Q: The target is a four helix bundle protein from Chloroflexota.

Target sequence: MNDQTAGQNTDAGIEGLLVWRKAIDLAVYLCHDVLPTFPDYERYALANQLRRSVQSVPANIAEGYGRFYYQEAVRFCYIARGSLEETRTHLVLASRLGYINTDVFQQLDRHAVEIRSLLNGYISFLKRSKRGINEPGSTINEPSGFYSTDSLEDLDESSLPQNSEPIDSELDSE

Starting minibinder: MSDEERERQERIVRRFSAEAMRAVLRRSPNASAVTEAELERIGDAGMRAFRDDGASAAQVLIDVMDELQRRLDEH

Predicted complex (target, then binder):
């Protein structure tokens, strides 16, 4: 990872700010330097779709950063991650239509992959930090008994592959 | 949400809005055409939308970047 200066920073805000800065830089580059070169008939079609999806990445990171409870912050980070993948899908289409050359596409996609990696790291950090866990309402988005038997008991081997009715999903997503 | 949490959110949104506008300016050849007073007004309008009109932080960030770009394009 070429931007490994975060080793001296242990503040959750610093990690979220790094991911956000990378995401905003991608959004500005795409919207300012790339999208204006698209054909005029795409202005309100593919170019607009790309603008919306790429701007949503830093916007949702910021939305979650303002939340006190880590579960809310993680939820917004998942939304940001989805917008990032949508952006990557639109970039593939733009490349196949000839609006961006292969080198520009690969550069943009490499930046998006880097952001995804940092975002996944930030999500993991938020889950470990459990910001807000000792405040009233720290379990407001979870069913009763969430932290009693199920949440940390996801390591239970009786429900491979981590899908024992954790009362929730069956697979390795989150 | 408590008043302190709301004030914290407002400070965070204002900070991110300013950083987003700065990122737009860094890539604009017309950056000098927009004054500090204009930047402040764009940021303040975003914060009014957040506080008074129920805009999300996400919408504010998008709106301040779009408005700043629109003004840069006028020059």
């Amino acid at each position: 990872m070429n931007d490994q200066t975060a080793g001296q920073n242990t503040d959750a805000g610093i990690e979220g700010l790094l991911v956000w800065r990378k995401a905003i830089d991608l959004a500005v580059y795409l919207c300012h330097d790339v999208l204006p070169t698209f054909p005029d008939y795409e202005r309100y079609a593919l170019a607009n779709q790309l603008r919306r999806s790429v701007q949503s990445v830093p916007a949702n990171i910021a939305e979650g950063y303002g939340r006190f409870y880590y579960q809310e912050a993680v939820r917004f980070c998942y939304i940001a991650r989805g917008s990032l993948e949508e952006t990557r899908t639109h970039l593939v289409l733009a490349s196949r239509l000839g609006y961006i050359n292969t080198d520009v596409f690969q550069q943009l996609d490499r930046h998006a992959v880097e952001i995804r990696s940092l975002l996944n790291g930030y999500i993991s950090f938020l889950k470990r930090s459990k910001r807000g866990i000792n405040e009233p309402g720290s379990t407001i988005n979870e069913p009763s008994g969430f932290y009693s038997t199920d949440s940390l008991e996801d390591l239970d081997e009786s429900s491979l592959p981590q899908n024992s009715e954790p009362i929730d999903s069956e697979l390795d997503s989150e | 949400m408590s008043d302190e949490e709301r004030e914290r959110q407002e400070r965070i949104v204002r900070r991110f809005s300013a950083e987003a506008m700065r990122a737009v300016l860094r890539r604009s050849p017309n950056a000098s055409a927009v004054t500090e007073a204009e930047l402040e007004r764009i940021g303040d309008a975003g914060m009014r939308a957040f506080r008074d009109d129920g805009a999300s932080a996400a919408q504010v960030l998008i709106d301040v970047m779009d408005e700043l770009q629109r003004r840069l394009d006028e020059h």

All structures and binding effects here are computed, not measured, and may be mistaken.

What does E5D+P29F do to the binder?

A: Predicted affinity falls sharply. In the starting design, E5 in helix 1 rests against target F68, and P29, in a loop, grazes target H32. The mutant has no reliable pose, so the loss can't be traced to either the shorter acid or the replaced proline.

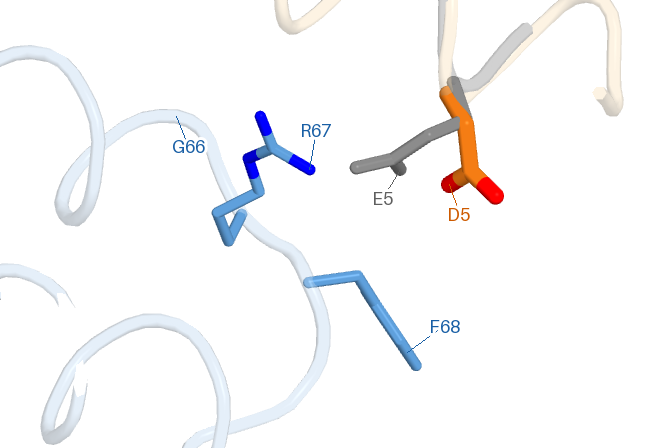
E5D beside target G66, R67 and F68, with the old side chain gray, the new one orange and target residues blue. Each close-up shows one of several predicted models, with close polar atoms joined by dashes; a bond that most other predictions lack is treated as absent in the text.

Q: What about F16L+E19L on the starting design?

A: Predicted binding is greatly reduced, with no dependable pose. In helix 1, F16 nestles against target W20, A62 and Y65, while E19 touches target W20 and forms a salt bridge with R21. The leucines remove an aromatic ring and a negative charge together, and either loss could matter.

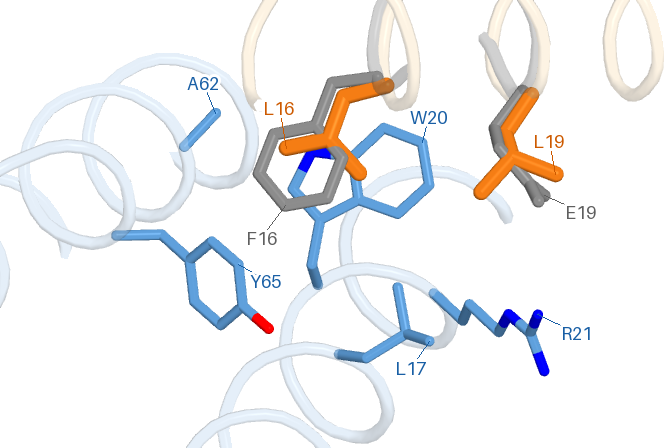
F16L+E19L near target L17, W20, R21, A62 and Y65.

Q: And A57G?

A: Predicted affinity rises, making this the best design so far. A57, in helix 3, touches target E63 and hydrogen-bonds to it through the backbone. Glycine keeps only the hydrogen bond, and may let the backbone settle more comfortably against the acid. Elsewhere, binder R26 comes close to the similarly charged target R21.

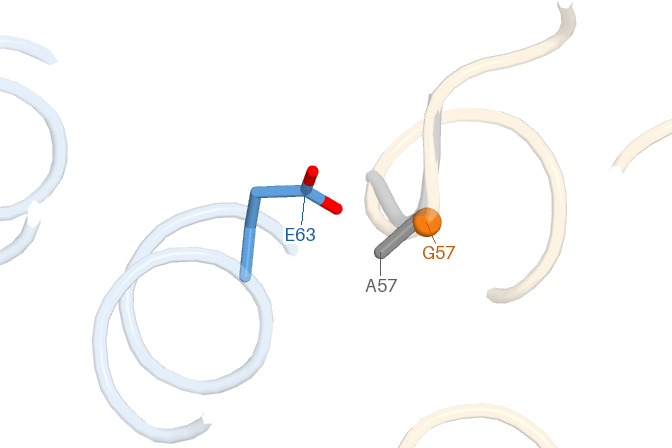
A57G next to target E63.

Q: With A57G carried forward, what does A23K do?

A: It causes a large drop in predicted affinity. A23, in helix 1, sits against target I24. A long, charged lysine probably fits poorly at this nonpolar spot, though the model can't place the mutant well enough to show that.

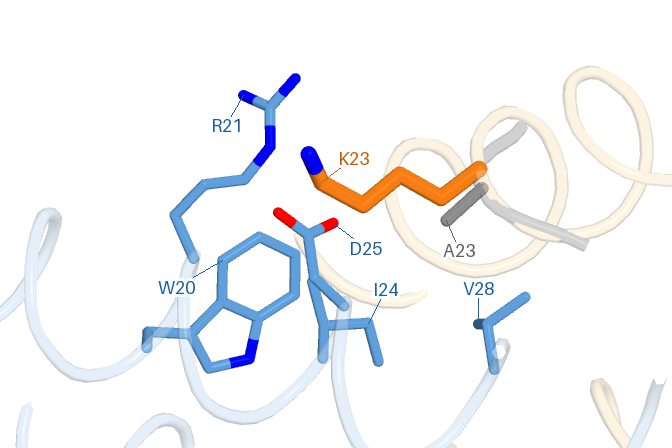
A23K with target W20, R21, I24, D25 and V28.

Q: How does F16M fare?

A: Predicted binding is much reduced, and the pose becomes uncertain. In the best design so far, F16 contacts target L17, W20, A62 and Y65. Methionine is hydrophobic too, but its flexible chain presumably can't replace a flat ring among those aromatics.

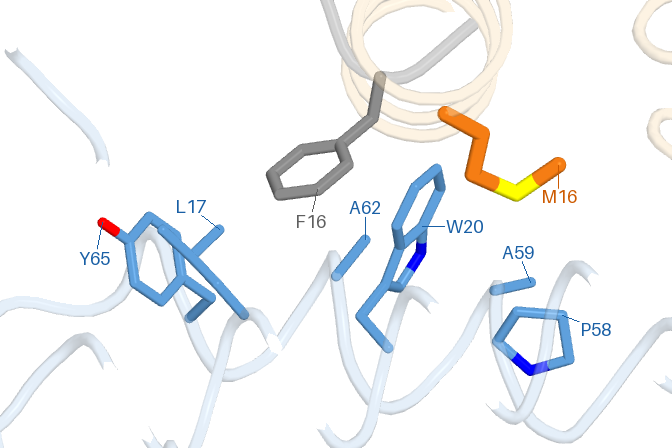
F16M among target L17, W20, A62 and Y65.

Q: What happens with R15L+I62T?

A: Predicted affinity falls steeply. R15 in helix 1 has no lasting target contact, whereas I62 in helix 3 lies against target Q55 and A59. That makes the smaller, more polar threonine the likelier cause, but the mutations come together and yield no trustworthy pose.

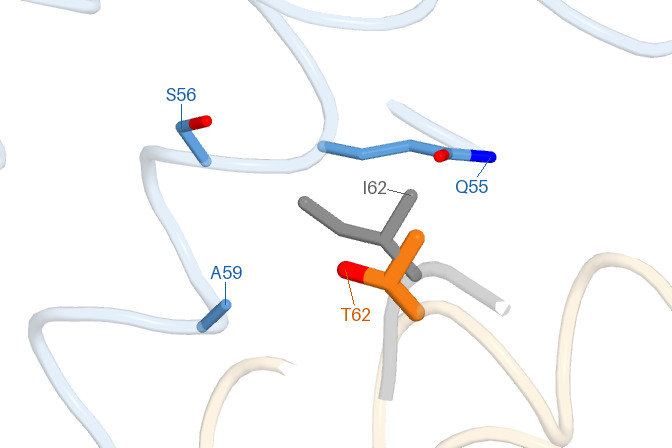
I62T near target Q55, S56 and A59.

Q: What about A58I?

A: Predicted binding is reduced. A58, in helix 3, touches target A59, and its backbone hydrogen-bonds to target E63. With isoleucine the binder adopts a different pose, where I58 meets target T89 and L152. The original site may lack room for a branched side chain.

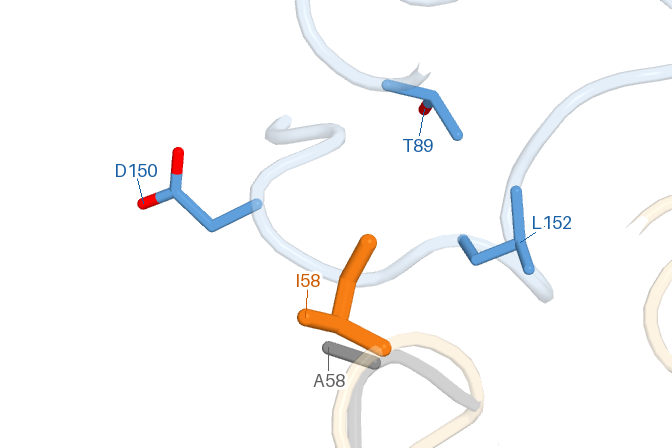
A58I with target T89, D150 and L152.

Q: And E5N?

A: Predicted binding is essentially unchanged, so E5 stays. In the best design so far it only brushes target G66 and F68, and asparagine likewise brushes F68. The charge seems to matter little here.

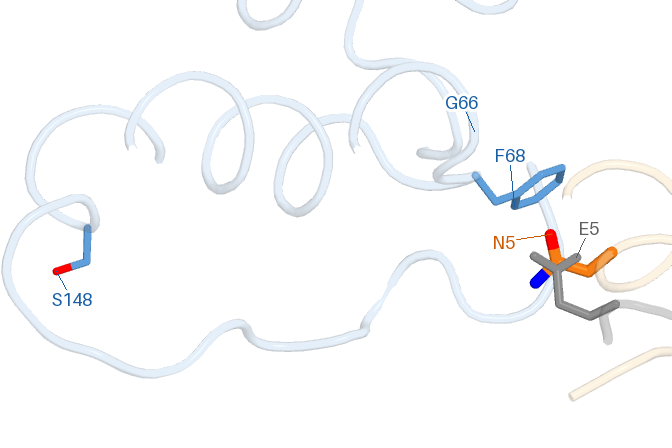
E5N beside target G66, F68 and S148.

Q: What does R8H+L61I do?

A: Predicted binding is improved, and both mutations are kept. In helix 1, R8 has no persistent contact by this stage, while histidine lies against target G66 and F68. In helix 3, L61 touches target P58 and A59, and isoleucine retains only A59. The pose shifts, and binder Q9 gains a hydrogen bond to the backbone of target E63. The new ring contact plausibly helps, but neither mutation is tested alone.

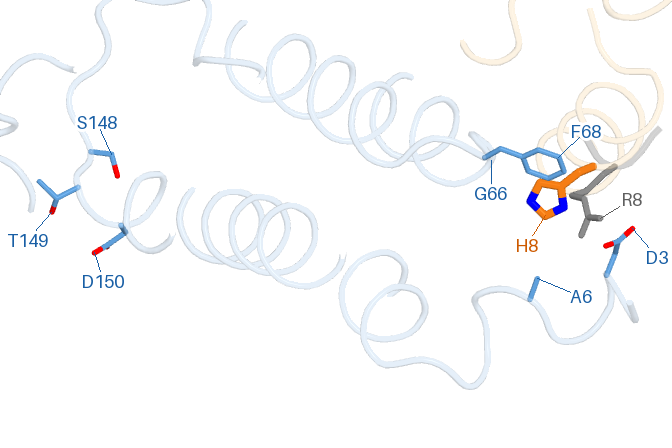
R8H with nearby target residues, including G66 and F68.

Q: How about A55V?

A: Predicted affinity rises, and V55 joins the best design so far. Neither alanine nor valine at this loop position keeps contact with the target. Elsewhere, binder Q9 adds a hydrogen bond to target E63, and binder R27 loses a backbone hydrogen bond with target H32. These contacts don't clearly explain the gain.

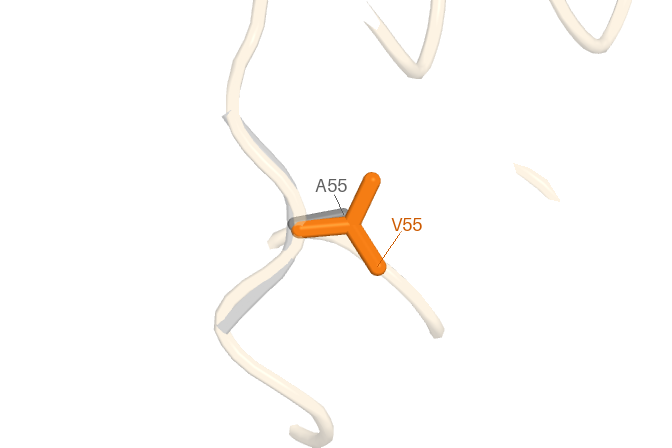
A55V, with no target residue near enough to draw.

Q: What happens with F16E?

A: Predicted affinity falls a long way. The ring's contacts with target L17, W20, A62 and Y65 vanish, and the binder docks differently. E16 forms a salt bridge with target R67 and touches target F68 and the like-charged E72. Burying an acid in the original hydrophobic patch is probably too costly.

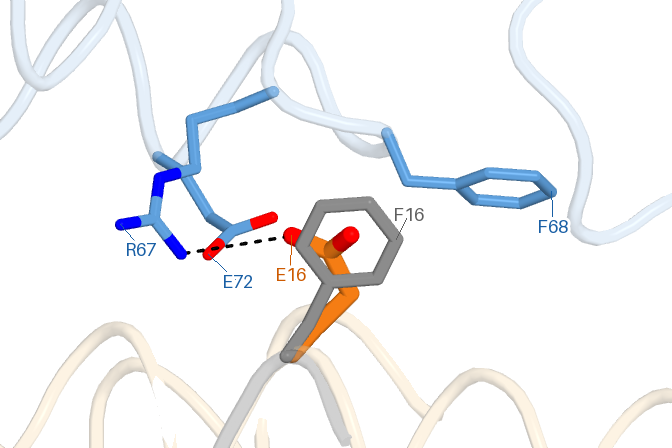
F16E with target R67, F68 and E72.

Q: And F16Y?

A: Predicted binding is severely reduced, with no convincing pose. Tyrosine keeps the ring and adds only a hydroxyl, which suggests that the site formed by target L17, W20, A62 and Y65 lacks space or a polar partner for that group.

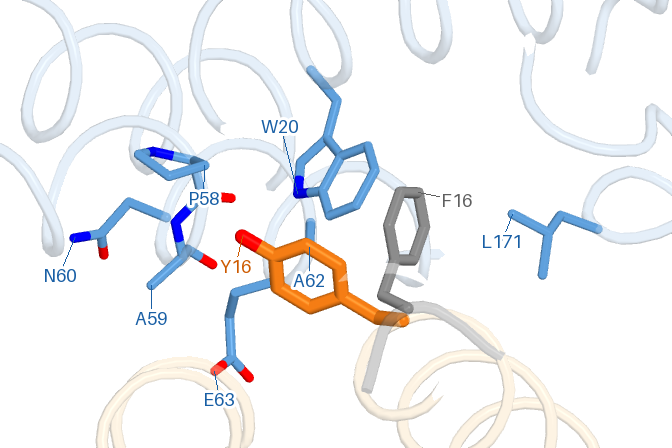
F16Y near target W20, P58, A59, A62 and E63.

Q: What does Q9L+V24I do?

A: Predicted affinity rises sharply, and both helix 1 mutations carry forward. Leucine gives up Q9's hydrogen bonds to target E63 but stays against target G66. Binder V24 barely reaches target V28, whereas the larger isoleucine makes full contact. Meanwhile, binder M65 loses contact with target Q55, and binder D66 loses its salt bridge with target R51. Better nonpolar packing may outweigh those losses, though each mutation's share is unknown.

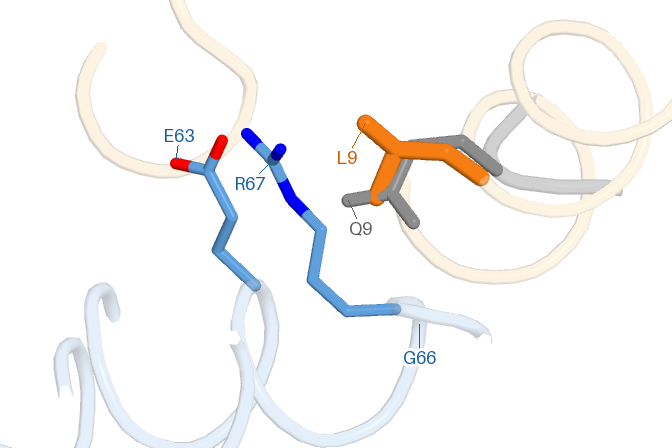
Q9L beside target E63, G66 and R67.

Q: How does I12V fare?

A: Predicted binding stays about the same, and I12 is retained. This helix 1 isoleucine touches target Y65 and G66, while the shorter valine reaches only G66. Binder D66 regains its salt bridge with target R51, perhaps offsetting the lost contact.

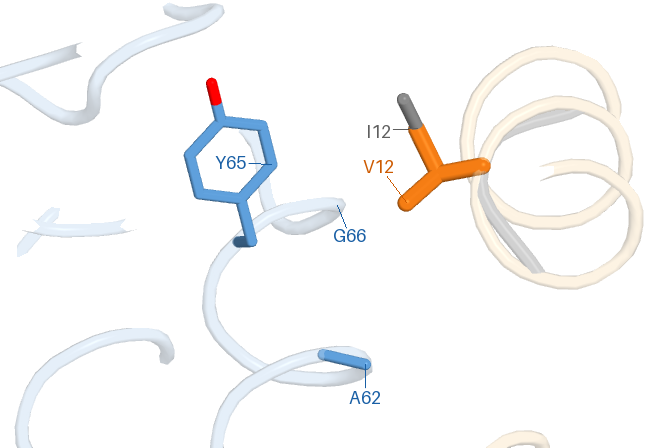
I12V near target A62, Y65 and G66.

Q: What about E19Y?

A: Predicted binding is strongly reduced. Tyrosine still touches target W20 but lacks the glutamate's salt bridge with target R21. The pose shifts, bringing binder I62 against target S56 and binder M65 against target Q55, and parting binder R26 from target R21. Those changes apparently don't make up for losing the acid.

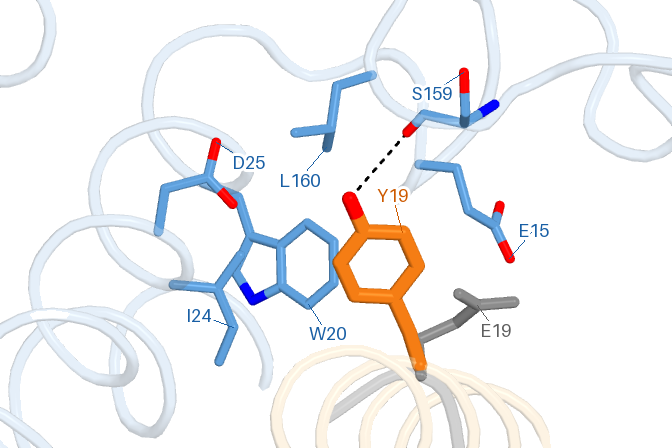
E19Y with target E15, W20, I24 and D25.

Q: And H8Y?

A: Predicted affinity holds roughly steady, so H8 stays. Both rings lie against target G66 and F68. Tyrosine adds a hydrogen bond to target N9, with no evident benefit.

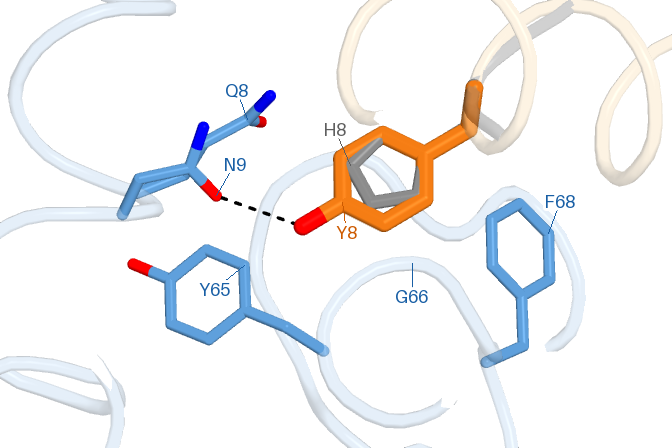
H8Y near target N9, Y65, G66 and F68.

Q: Which design is best overall?

A: The one carrying R8H+Q9L+V24I+A55V+A57G+L61I. Its predicted binding is greatly improved over the start, and its interface is modelled with confidence.

Its sequence: MSDEEREHLERIVRRFSAEAMRAILRRSPNASAVTEAELERIGDAGMRAFRDDGVSGAQVIIDVMDELQRRLDEH

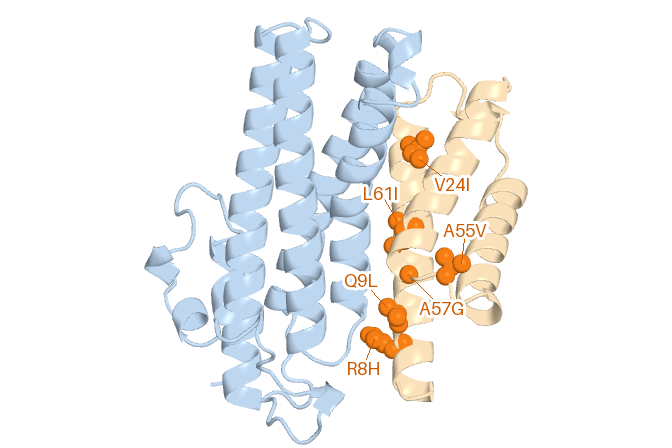
The whole final complex, with the target pale blue, the binder pale orange and side chains that differ from the start as orange spheres.

Q: What does this target want from a binder?

A: The predictions favor a closely fitted, largely nonpolar face on binder helices 1 and 3, supported by salt bridges. The clearest preference is for phenylalanine at binder position 16, against target L17, W20, A62 and Y65. Methionine, glutamate and tyrosine each greatly reduce predicted binding, as does leucine when paired with E19L. An acid is favored at binder position 19, opposite target R21.

Along helix 1, binder H8, L9 and I12 cover the area around target G66, with tyrosine tolerated at 8 and valine at 12. Binder A20 meets target I24, and binder I24 meets target V28. Binder R27 lies along target V28, Y29 and H32 and pairs with target D33, although no design tests it.

In helix 3, the predictions favor small residues near target E63: glycine at 57 and alanine at 58. Binder I61 and I62 supply nonpolar contact with target A59, and binder M65 with target I24, while binder D66 hydrogen-bonds to target Q55. Valine is favored at loop position 55 for unclear reasons. The gains from R8H+L61I and Q9L+V24I belong to those pairs, not to any single mutation.

The changes to avoid in the binder, by these predictions, are replacing F16, removing the acid at 19, and putting lysine at 23 or isoleucine at 58, along with the pairs E5D+P29F and R15L+I62T.